User: The target is a metal-dependent protease of the PAD1/JAB1 superfamily, from Nitrososphaerota: MNILVLGGNTRELLSSHAAASEPHESCALLFGDEQEDRTVVREVYPARNADESPVSFSISPEELIRGYVKAGEMGLDVVGIFHSHPSSEAAPSGKDRQYMITNPVPWLIYSGIDGSFRAYILDGDIAEIRVC

The starting nanobody is: QVQLVESGGGLVQAGGSLRLSCAASGILLRQATSAWYRQDPGKQRALVARITRRGSTDYDDSVKGRFTISRDNAKNTVHLQMNSLKPEDTAVYYCNAKLPFVPDGYWGQGTQVTVSS

Where does it sit?

Advisor: It is modelled against the target helix bearing L64, I65 and Y68, the neighbouring strand residues I81 and W107, and loops that include E34, D77, N103 and V105. All structures and binding changes here are computed, not measured in a lab. Numbering runs sequentially along each chain, with no antibody scheme.

User: Is L99S in the binder likely to harm binding?

Advisor: Yes, it is predicted to be very harmful. L99, in CDR3, rests against target Y68, and with serine the binder cannot be placed reliably. A small polar side chain probably covers that aromatic ring poorly, so leucine stays.

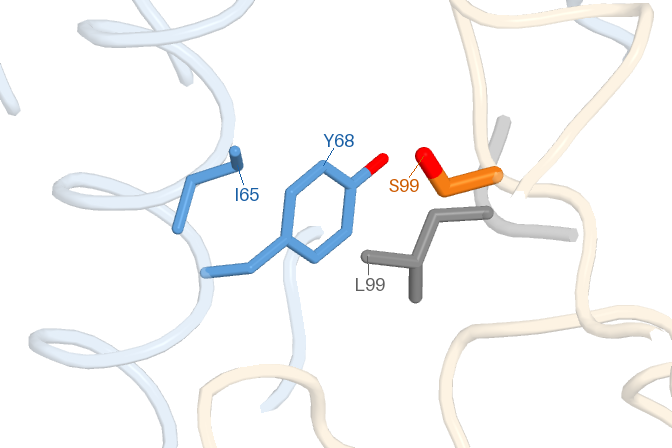
Binder L99S beside target I65 and Y68, with the old side chain gray, the new one orange and target residues blue. Here and below, any dashes link polar atoms that lie close in one sampled model; a bond that most other predictions lack is treated as absent in the text.

User: Is P103L bad news for binding?

Advisor: Yes, predicted binding suffers. The CDR3 proline lies against target P61, whereas the leucine candidate has an uncertain placement. Proline restricts the backbone and may help shape this loop. It is retained.

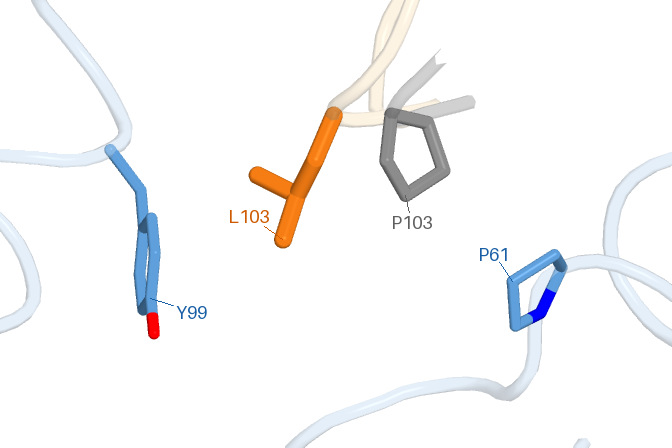
Binder P103L with target P61 and Y99.

User: Is binding enhanced by L99A?

Advisor: No, it is expected to fall sharply. Trading the leucine on target Y68 for alanine again leaves no dependable pose. Since alanine is nonpolar, lost bulk looks like the problem it shares with serine.

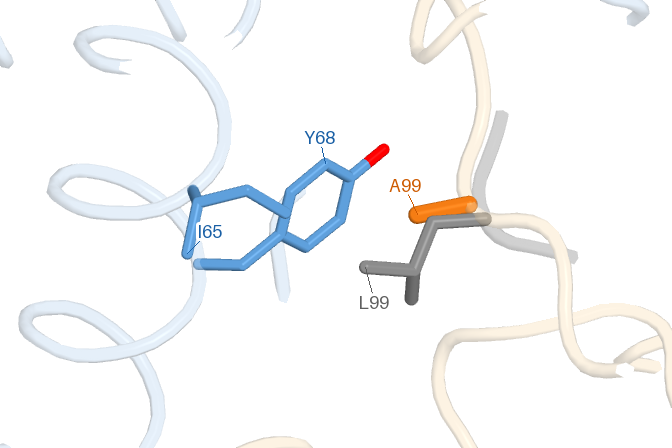
Binder L99A with target I65 and Y68.

User: Does R30N hurt binding?

Advisor: Yes, it hurts in the prediction. R30, in CDR1, forms a salt bridge with target D77. Asparagine is shorter and uncharged, but this candidate's pose is too uncertain to establish the missing charge as the cause. Arginine stays.

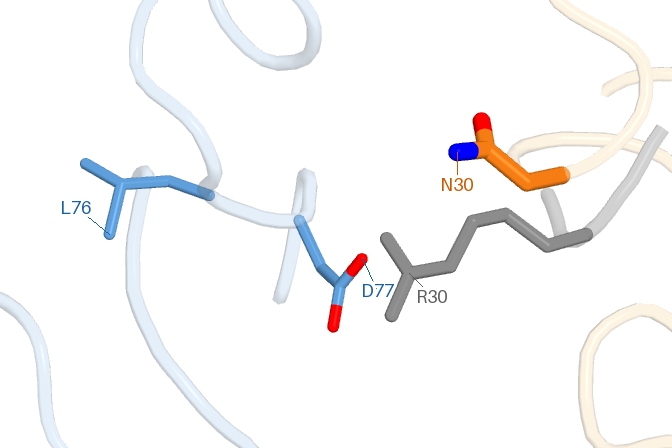
Binder R30N with target L76 and D77.

User: Does L99Y weaken or strengthen the association?

Advisor: It strengthens the modelled association. Tyrosine still lies against target Y68, and CDR1 gains contacts: binder I27 with Y68, L28 with G72 and Q31 with D77. Together with serine and alanine, this suggests that Y68 favors a large neighbour. L99Y enters the parent sequence, the best design so far, on which each candidate is built and against which it is judged.

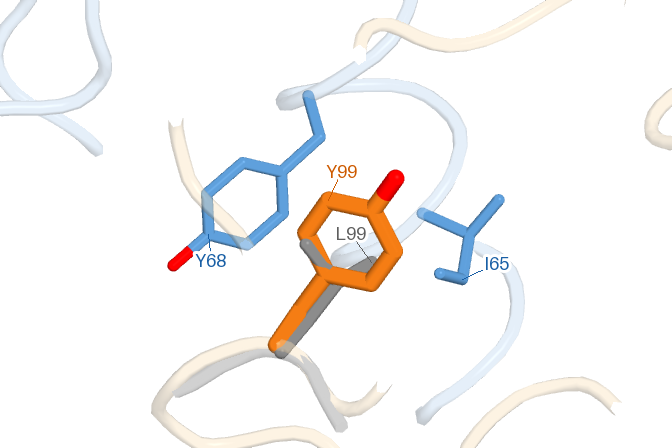
Binder L99Y with target I65 and Y68.

User: How does P100L stack up against the parent sequence?

Advisor: It comes out ahead on computed binding and is kept. This CDR3 position retains its backbone hydrogen bond to target Y68, while its packing moves from Y68 to V105. Leucine's longer reach plausibly suits that nonpolar loop residue.

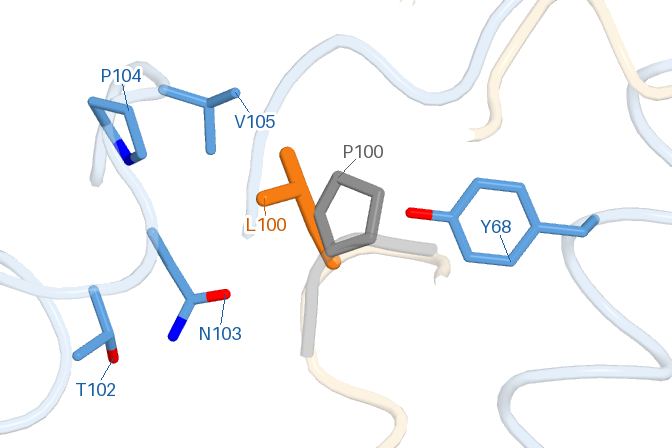
Binder P100L with target Y68, T102, N103, P104 and V105.

User: Is R53N likely to be harmful?

Advisor: Yes, a large loss of binding is predicted. R53, in CDR2, pairs with the negative charge of target E34, and with asparagine no clear binding position emerges. Arginine's charge, reach or both probably matter, and it stays.

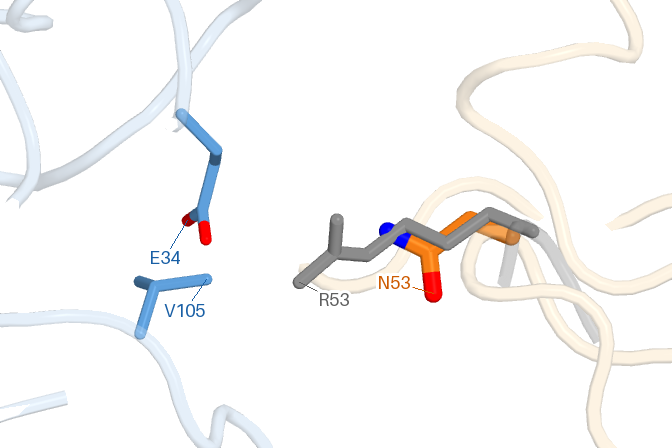
Binder R53N with target E34 and V105.

User: Frankly, is G26L bad news?

Advisor: No, good news: predicted binding rises, and the substitution is carried forward. Like glycine, this CDR1 leucine only grazes target V69, so its own contacts explain little. Binder I27 gains contact with V69 while binder Y106 loses contact with I65, suggesting an indirect effect on how the loops settle.

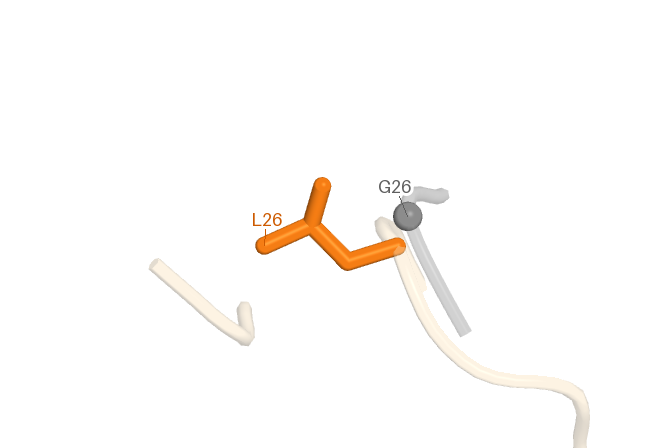
Binder G26L, with no target residue near enough to draw.

User: Does L100F enhance binding?

Advisor: No, computed binding is essentially unaltered. The backbone hydrogen bond to target Y68 persists. Leucine by now touches target N103 and V105, while phenylalanine touches P104 and V105, and binder I27 loses V69. The ring seems merely to trade contacts, so leucine remains.

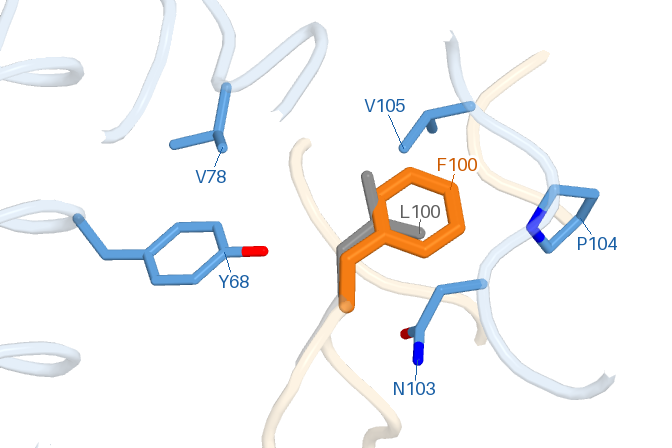
Binder L100F with target Y68, V78, N103, P104 and V105.

User: Does R30L hurt the binder's hold?

Advisor: No, predicted binding is essentially unchanged. The salt bridge to target D77 disappears, leucine finds no lasting partner, and binder I27 loses V69. The bridge thus appears dispensable in this parent sequence. The contacts do not explain why asparagine fares worse, though that comparison uses an earlier parent. With no gain, R30 stays.

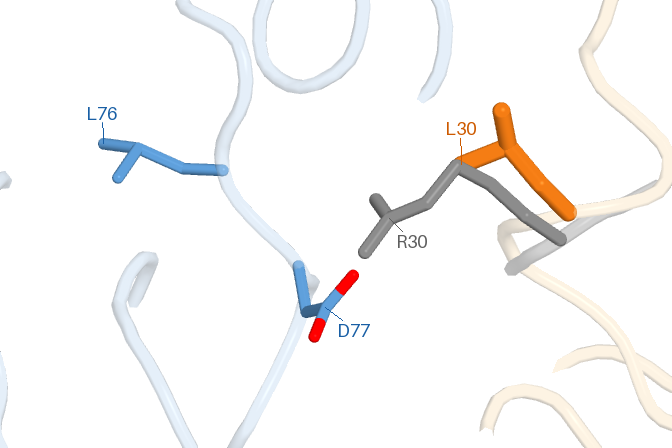
Binder R30L with target L76 and D77.

User: Does T33I weaken or strengthen the association?

Advisor: Neither, according to the prediction. Threonine and isoleucine both lack a consistent target contact at this CDR1 position, which probably explains the indifference. Threonine is retained.

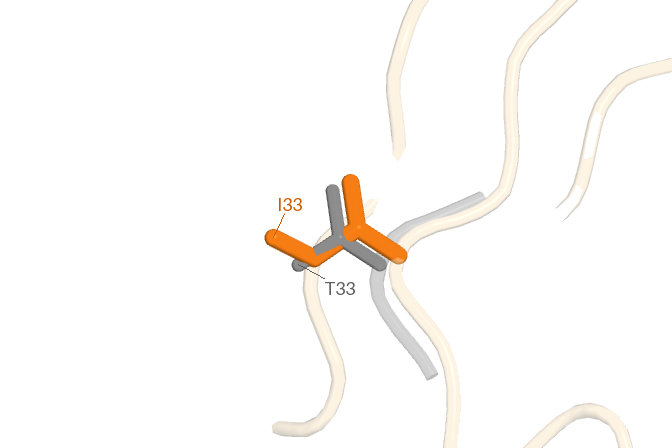
Binder T33I, with no target residue near enough to draw.

User: How does F101G compare with the parent sequence?

Advisor: It falls far behind on predicted binding. F101, in CDR3, nestles among target L29, L64, V78, G80, I81, N103, V105 and W107, with a backbone hydrogen bond to N103. Glycine only brushes N103, and the binder shifts. Binder Q31 gains contact with D77 and a hydrogen bond to the V78 backbone, but these apparently cannot make up for vacating a largely hydrophobic pocket.

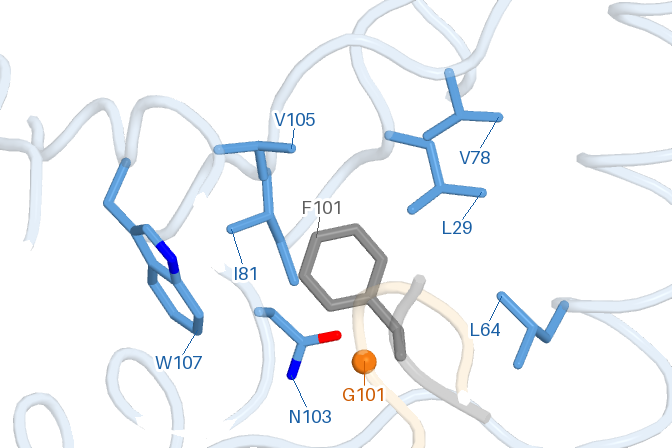
Binder F101G with target L29, L64, V78, I81, N103, V105 and W107.

User: Is binding enhanced by Q31H?

Advisor: Yes, it is predicted to be enhanced. Glutamine leans on target Y68; histidine keeps that contact, adds A71 and D77, and hydrogen bonds to the backbone of L76. Its compact polar ring seems well suited to the place where the target's helix gives way to a loop. Q31H joins the parent sequence.

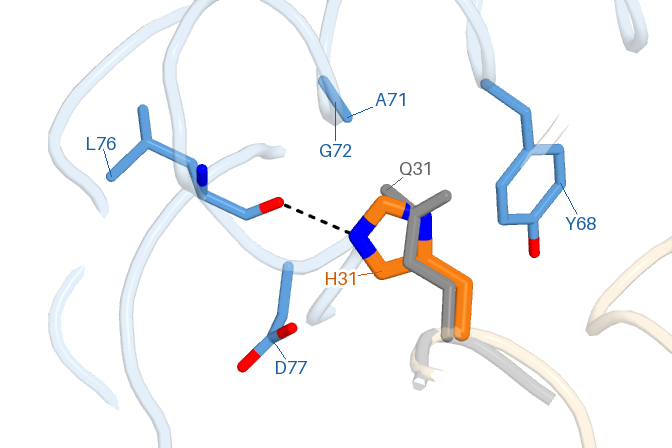
Binder Q31H with target Y68, A71, G72, L76 and D77.

User: Is R54K likely to harm binding?

Advisor: No, it is expected to be neutral. R54, in CDR2, lies against target E34 and forms a salt bridge with it. Lysine keeps the contact without the bridge, so a nearby positive charge may suffice, or the bridge may contribute little. The parent sequence is unchanged.

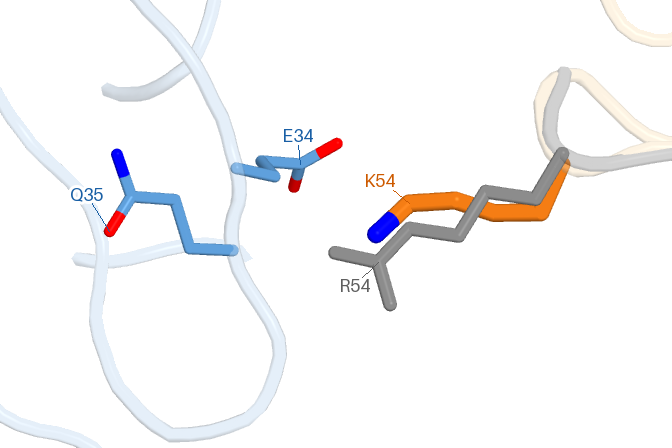
Binder R54K with target E34 and Q35.

User: Is F101Q bad news for binding?

Advisor: Yes, modelled binding suffers badly. Phenylalanine fills the pocket around target L64, I81 and W107, while the glutamine candidate has no trustworthy pose. Alongside glycine, this suggests that the pocket needs nonpolar bulk, which a polar amide cannot supply.

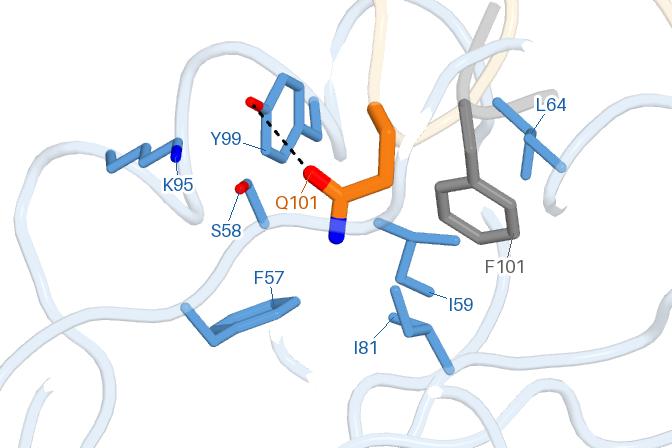
Binder F101Q with target F57, S58, I59, L64, I81, K95 and Y99.

User: Does H31K enhance binding?

Advisor: No, predicted binding is greatly diminished. Histidine fits against target Y68, A71 and D77 and bonds to the L76 backbone, but with lysine the binder's position is uncertain. Shape and hydrogen bond geometry probably count for more than a positive charge near D77. Histidine stays.

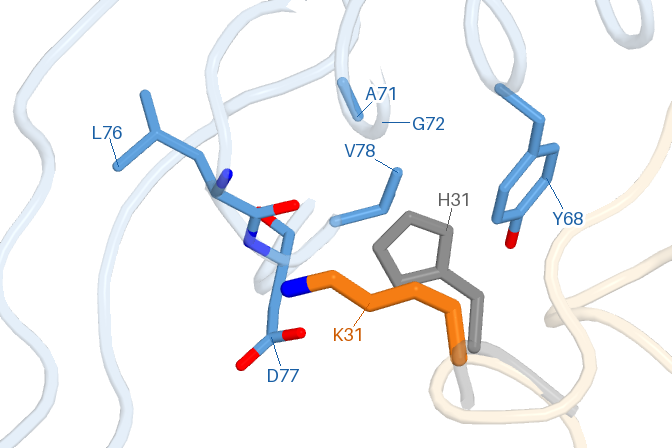
Binder H31K, laid onto the earlier design's pose, with target Y68, A71, G72, L76, D77 and V78.

User: Does L26V hurt binding?

Advisor: No, computed binding is about the same. In the current parent sequence, L26 rests on target I65 and V69, which the shorter valine only skims. Close packing here therefore seems unnecessary, although leucine is kept.

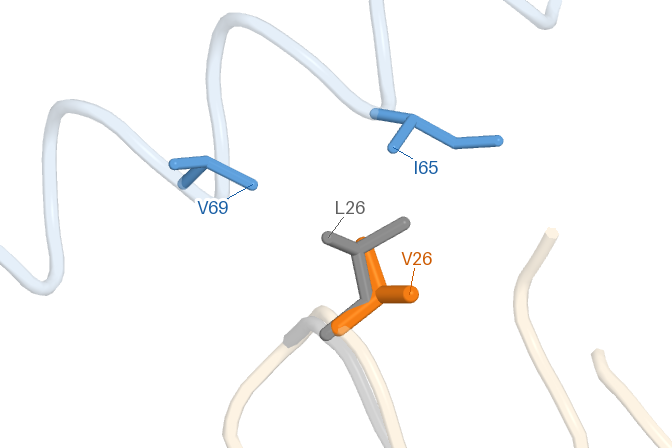
Binder L26V with target I65 and V69.

User: Does L26F weaken or strengthen the association?

Advisor: It greatly weakens the predicted association. Leucine's packing against target I65 and V69 gives way to a glancing contact with V69, the binder moves, and its F101 loses contact with target G80. Since valine tolerates light contact, the likelier problem is that the rigid ring disturbs the wider fit.

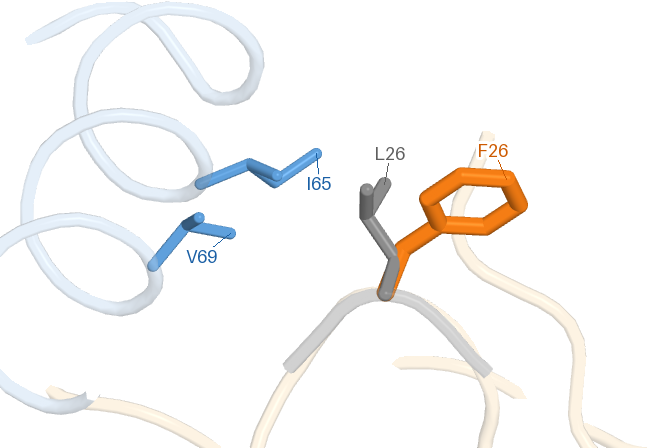
Binder L26F with target I65 and V69.

User: Which design is best overall?

Advisor: The one combining G26L, Q31H, L99Y and P100L. It is predicted to bind far better than the start, with a confidently modelled interface.

Its sequence is: QVQLVESGGGLVQAGGSLRLSCAASLILLRHATSAWYRQDPGKQRALVARITRRGSTDYDDSVKGRFTISRDNAKNTVHLQMNSLKPEDTAVYYCNAKYLFVPDGYWGQGTQVTVSS

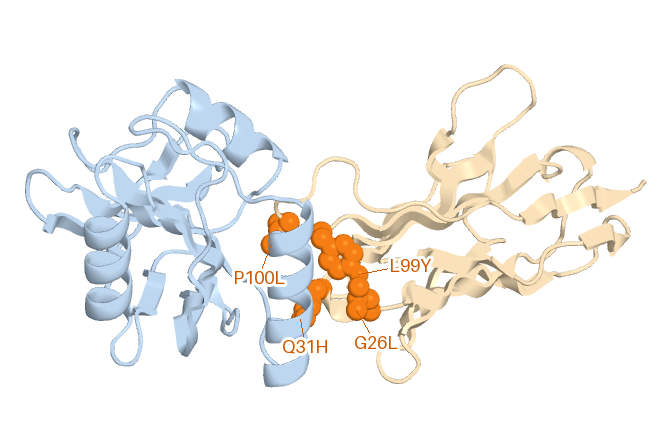
The whole final complex, with the target pale blue, the binder pale orange and side chains that differ from the start as orange spheres.

User: What does this target want from a binder?

Advisor: The predictions favor a bulky, largely hydrophobic stretch of CDR3: phenylalanine at binder position 101 in the pocket lined by target L64, I81 and W107, tyrosine at 99 against Y68, and leucine or phenylalanine at 100 against V105. Around it, they favor histidine at binder position 31 to reach the target's L76 backbone, arginine at 53 to pair with E34, proline at 103, and leucine or valine at 26 beside the helix.

Binder positions 33 and 54 tolerate the substitutions tried, and 30 gives mixed results, so a modelled salt bridge is not always an important one. The predictions argue against small side chains at binder position 99, glycine or glutamine at 101, leucine at 103, lysine at 31, asparagine at 30 or 53, and phenylalanine at 26.